# Redesigning a minibinder against Csx16

Our target was the CRISPR-associated protein Csx16 from Pseudomonadota.

Target sequence: MTTYFVTRHSGAVEWARRQGIAAEAVSHLDVETVKSGDTVLGTLPVNLVAEINRRGARYLHLRLDVPLQHRGQELTVEDMETFGARFEEFEVKRIGQ

Starting binder: EFEEYYEFFNRFFGEIEEEEFEEALEDFEKYGEAIVFFGGEIYEIKPINGSFSSLMNFLMDFYDDYPDEYKKYGKPEFYFRKKKKKKKKQ

Every structure here is a model, and every verdict on binding is a prediction drawn from the modeled interface, not a measurement.

## Step 1: E41I, E44D, P47E and D61Y

We begin with the binder's second strand, where E41 formed a salt bridge with target R94, E44 made a backbone hydrogen bond to target K93, and P47 rested on target F90. In helix 3, D61 engaged the target's T43, H61 and R71.

Together, the substitutions were predicted to impair binding, and the parent sequence stayed. Y61 reached target L64 and V66 but gave up the hydrogen bond to H61 and the salt bridge to R71. I41 could not pair with R94, and E47 brought negative charge near target E88. Any of these may have contributed.

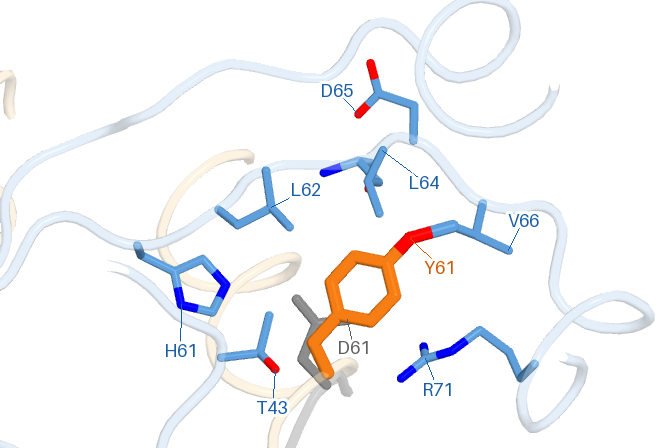
D61Y near target T43, H61, L64, V66 and R71, with the old side chain gray, the new one orange and target residues blue. The close-ups each come from a single predicted structure, whose polar contacts are dashed; only those that persist from model to model count as bonds in the text.

## Step 2: K46E

On the same strand, binder K46 was hydrogen-bonded to target E91, backbone to backbone. Reversing its charge had essentially no predicted effect, and the substitution was not kept. E46 now sat near a like charge, but the hydrogen bond survived. Presumably the main chain mattered more here than the side chain.

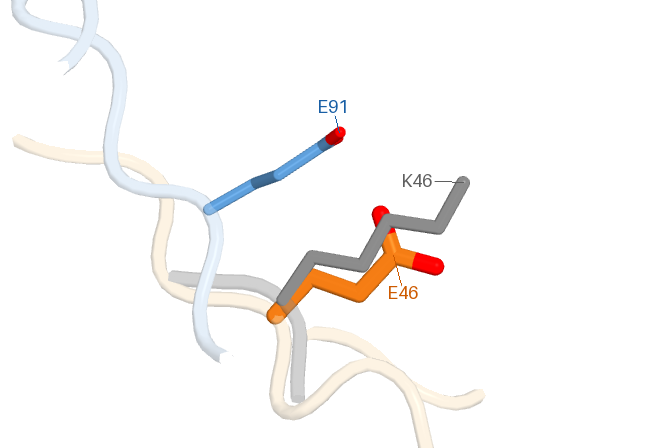
K46E beside target E91.

## Step 3: F62W

Now to helix 3, where binder F62 lay against target P45. Tryptophan was predicted to improve binding, and this became the parent sequence. W62 covered both P45 and V46, so the larger ring may have buried more of this nonpolar patch. Merely reaching V46 was probably not enough, since F62 had done so in step 2 with no net benefit.

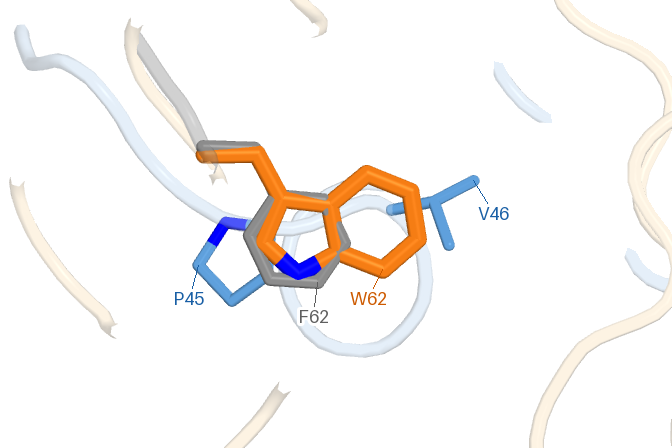
F62W against target P45 and V46.

## Step 4: D65M and Y66N

At the end of that helix, binder D65 hydrogen-bonded to target T43 and, through a backbone interaction, to R8. In the following loop, Y66 leaned on target L44 and P45.

The predicted effect was negative, and we carried neither forward. M65 lay along T43, L44 and P45 without those hydrogen bonds, while N66 only grazed P45. Binder D61 also lost its salt bridge to target R71. The new nonpolar contact apparently could not repay the losses, though we cannot divide the cost between the substitutions.

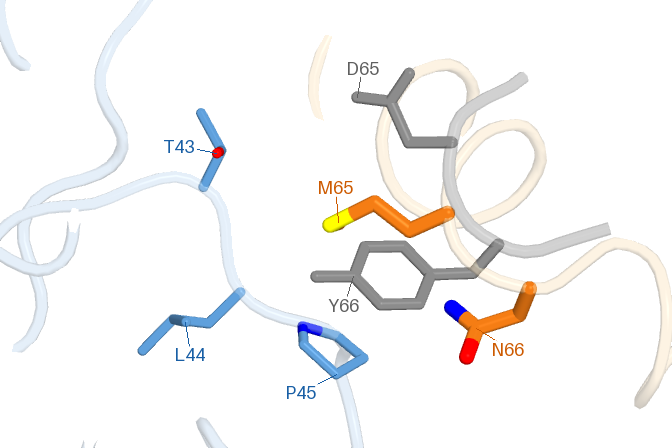
D65M and Y66N near target T43, L44 and P45, with the old binder superimposed on the new pose.

## Step 5: A24F and W62M

Binder A24, in helix 2, had no lasting contact with the target, while W62 covered target P45 and V46. The variant was a better predicted binder and became the parent sequence.

M62 touched the same residues, and F24 stayed off the interface, so the contacts do not explain the gain. A flexible methionine might fit the patch better, or phenylalanine might support the binder's fold. Neither was tested alone.

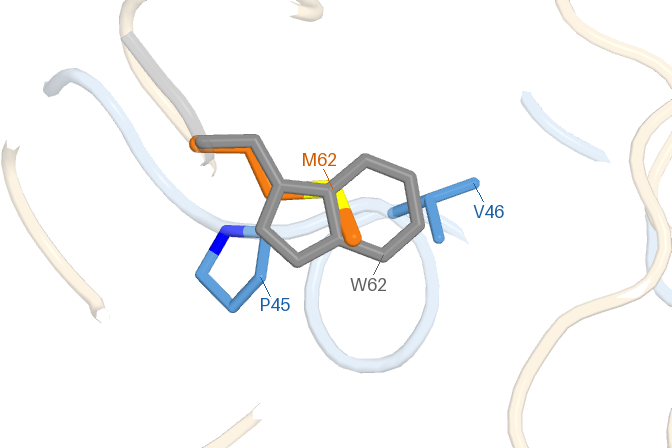
W62M against target P45 and V46.

## Step 6: E41K and Y73E

Here the binder's E41 was salt-bridged to target R94, and its Y73, in helix 4, brushed target N47. Predicted binding was about the same, so the parent sequence stood. K41 still lay against R94 despite their like charges, and E73 made no persistent contact. That suggests the salt bridge was dispensable, unless the two effects canceled.

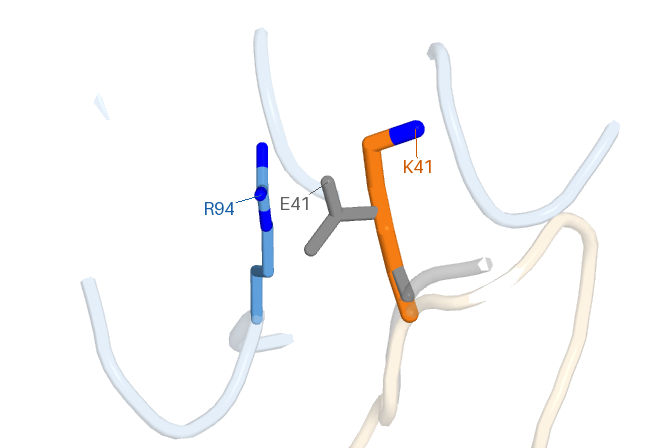
E41K beside target R94.

## Step 7: I48L

Just past strand 2, binder I48 made a backbone hydrogen bond to target E89 and nestled against E89, F90 and E91. Leucine was predicted to be neutral and was not adopted. It kept the hydrogen bond but lost F90, while helix 3 picked up contacts with target R63 and G72. Either aliphatic shape seemed adequate.

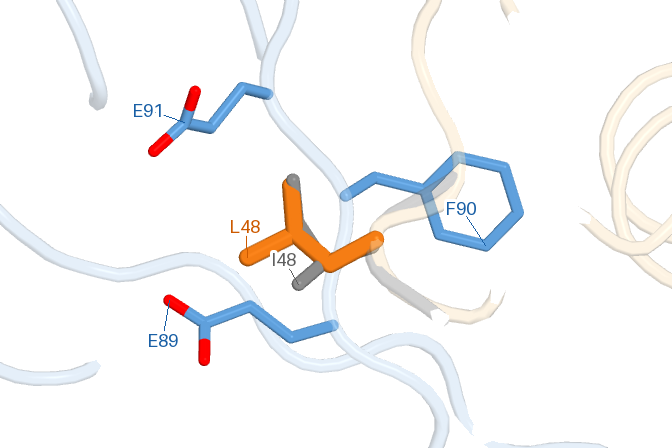
I48L alongside target E89, F90 and E91.

## Step 8: E4Q and D64E

In helix 1, binder E4 touched target L68, and in helix 3, D64 formed a salt bridge with target R71. The pair neither improved nor impaired predicted binding, and was set aside. Both interactions persisted, probably because a leucine contact needs no charge and a flexible arginine can meet an acid of either length.

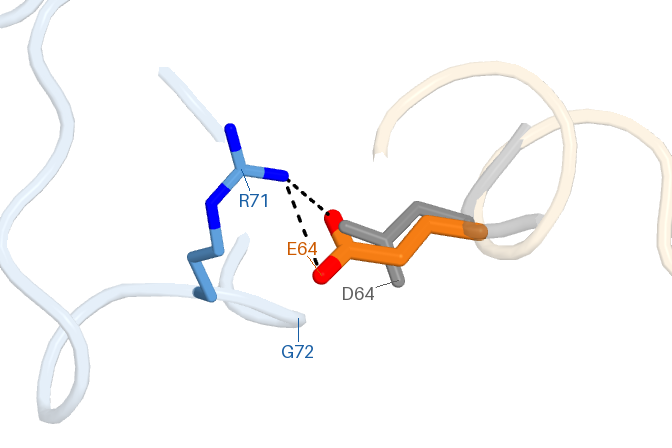
D64E near target R71 and G72.

## Step 9: K46R

We return to binder K46 and its backbone hydrogen bond with target E91. With arginine, the predicted effect was negligible, and the parent sequence was retained. R46 made the same bond and added no salt bridge, again pointing to the backbone as the working part.

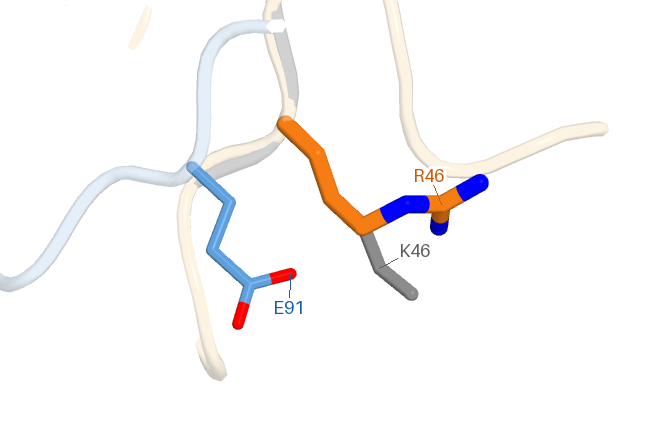
K46R beside target E91.

## Step 10: E44K

Binder E44 paired with the backbone of target K93 and also touched I95. Lysine made a comparable predicted binder and was not kept. The I95 contact went, but the hydrogen bond remained, as we might expect of strand pairing that does not rely on side-chain charge.

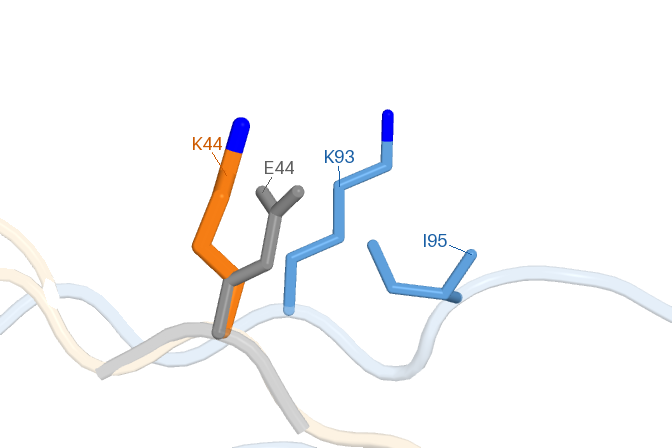
E44K near target K93 and I95.

## Step 11: E4Q, Y43S, E44T and D64E

Binder Y43, on strand 2, spread across target V46, N47, A50, V92 and R94. As before, E4 touched the target's L68, E44 its K93 and I95, and D64 its R71.

The complex was predicted to be about equally stable, and the parent sequence stayed. S43 only skimmed the surface and Q4 left L68, while T44 and E64 preserved their interactions. Binder F38 gained target N47, which may have compensated in part. Notice that a broadly engaged side chain was replaceable, at least in this combination.

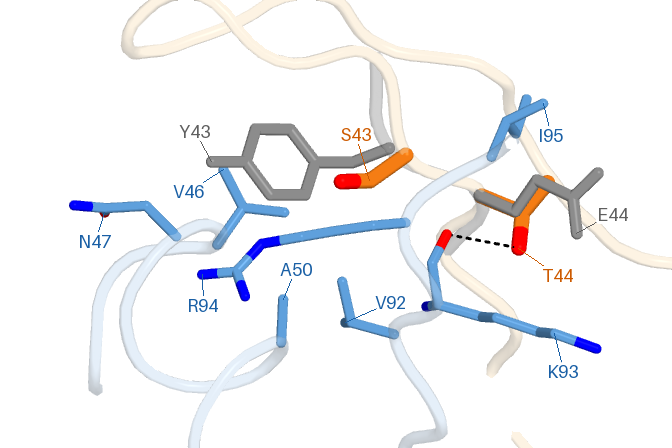
Y43S and E44T facing target V46, N47, A50 and V92 through I95.

## Step 12: P47D and E69V

Binder P47 sat on target F90, and E69, in helix 4, lay against target P45. These substitutions were predicted to destabilize the complex and were dropped.

D47 still touched F90, but neighboring binder I48 no longer did, and V69 only just reached target P45 and N47. As in step 1, an acid had replaced proline near the target's acidic E88 and E89. Repulsion or lost rigidity is plausible, although neither step isolated position 47.

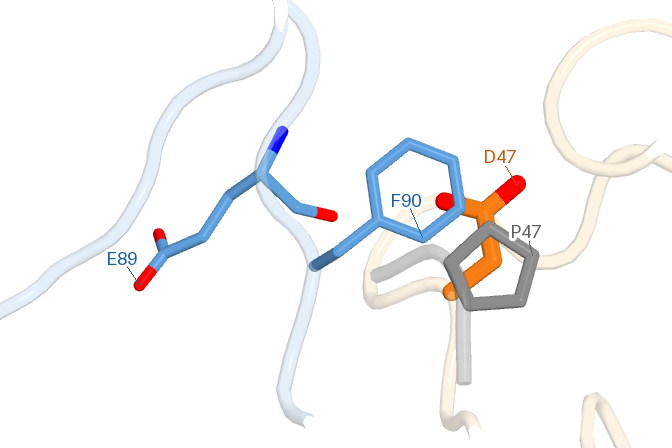
P47D near target E89 and F90.

## Step 13: I16V, K46R, S53A and K88L

Binder I16, in a loop, and K88, in helix 5, had no sustained target contacts. K46 paired with the backbone of target E91, and S53, in helix 3, hydrogen-bonded to target R63.

The predicted effect was positive, and all four entered the parent sequence. R46 kept the backbone bond, A53 lost its hydrogen bond and hardly met R63, and V16 and L88 stayed clear of the target. The contacts offer no explanation. K46R alone had been neutral, so the others probably contributed, perhaps through the fold, since alanine and leucine suit helices.

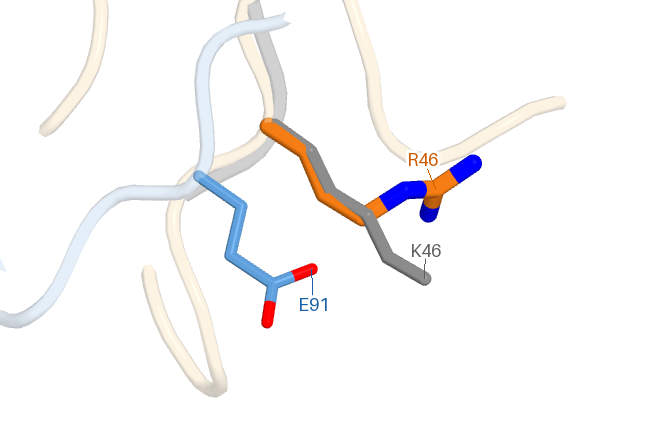
K46R next to target E91.

## Step 14: E69L

In this parent sequence, binder E69 made only glancing contact with target P45 and N47. Leucine left predicted binding much as it was and was not retained. L69 settled onto P45, a natural nonpolar partner, but binder F38 lost target V46. The two changes may have offset each other.

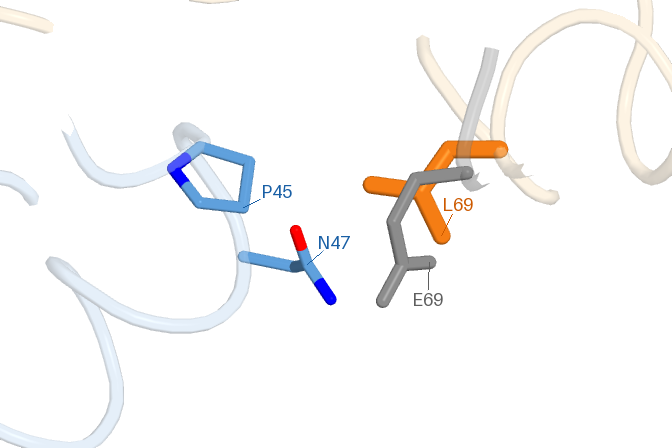
E69L near target P45 and N47.

## Step 15: E44D and E69K

Binder E44 still engaged target K93 and I95, with E69 at the fringe of target P45 and N47. The result was a poorer predicted binder, and the parent sequence held.

D44 kept its contacts, K69 had no stable ones, and binder R46 even gained a salt bridge to target E91, so the contacts leave the loss largely unexplained. Aspartate suits strands poorly, which would fit step 1 and the tolerance of lysine and threonine at 44. Still, K69 could be responsible.

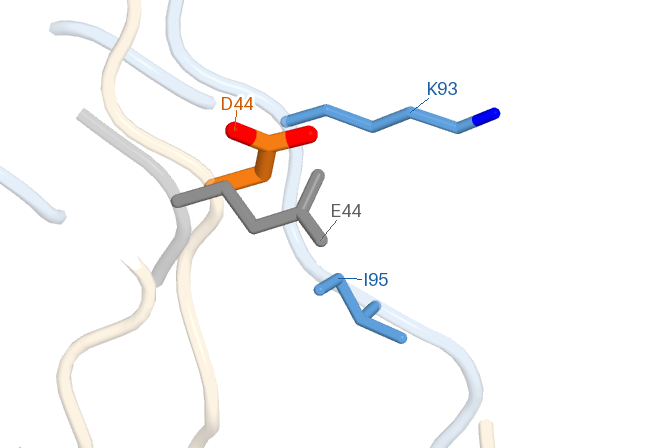
E44D near target K93 and I95.

## Step 16: K30E and D68E

Neither binder K30, in helix 2, nor D68, in helix 4, made steady contact with the target. The substitutions had no appreciable predicted effect and were not kept. E30 stayed off the interface, while the longer E68 reached target R8 in a salt bridge. Binder E41 lost its bridge to target R94, and such exposed ion pairs may simply have been worth little.

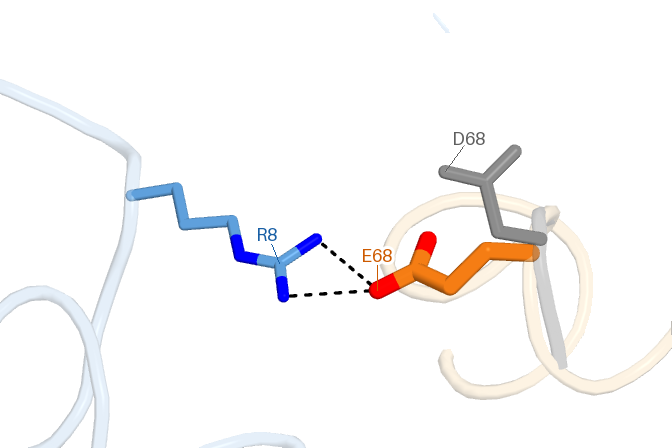
D68E near target R8.

## What the predictions favor against Csx16

The best design came from step 13 and carried I16V, A24F, K46R, S53A, F62M and K88L. It was a far better predicted binder than the start, with a confidently modeled interface.

Final binder: EFEEYYEFFNRFFGEVEEEEFEEFLEDFEKYGEAIVFFGGEIYEIRPINGSFASLMNFLMDMYDDYPDEYKKYGKPEFYFRKKKKKKLKQ

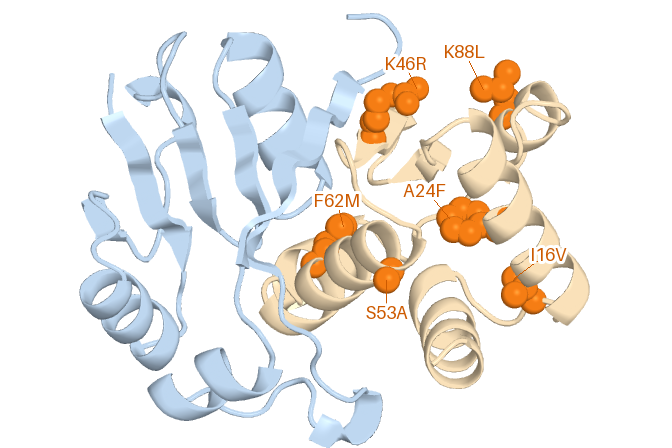
The final complex, with the target pale blue, the binder pale orange and the substituted side chains as orange spheres.

So what does this target want? The predictions favor a binder strand, from I42 to I48, paired with the backbone of target E89, E91, K93 and I95. Binder positions 44 and 46 tolerated either charge, while I45 and P47 supplied nonpolar contact with target F90.

Beside that strand, the models favor hydrophobic cover from helix 3. Binder F58 lay among target V46, V49, Y59, H61 and F90, although it, like I45, was never varied. Position 62 faced target P45 and V46, where tryptophan outdid phenylalanine and methionine served in the best design.

Around this core, the predictions favor keeping binder D61 for target H61 and R71, an acid at 64 for R71, D65 for T43, and aromatic Y66 for L44 and P45. They argue against large neutral replacements for D61 and D65, a small polar residue at 66, acids at 47, and possibly aspartate at 44 or valine or lysine at 69. All those warnings come from combined substitutions and remain tentative. Extra salt bridges at the rim came with no predicted gain.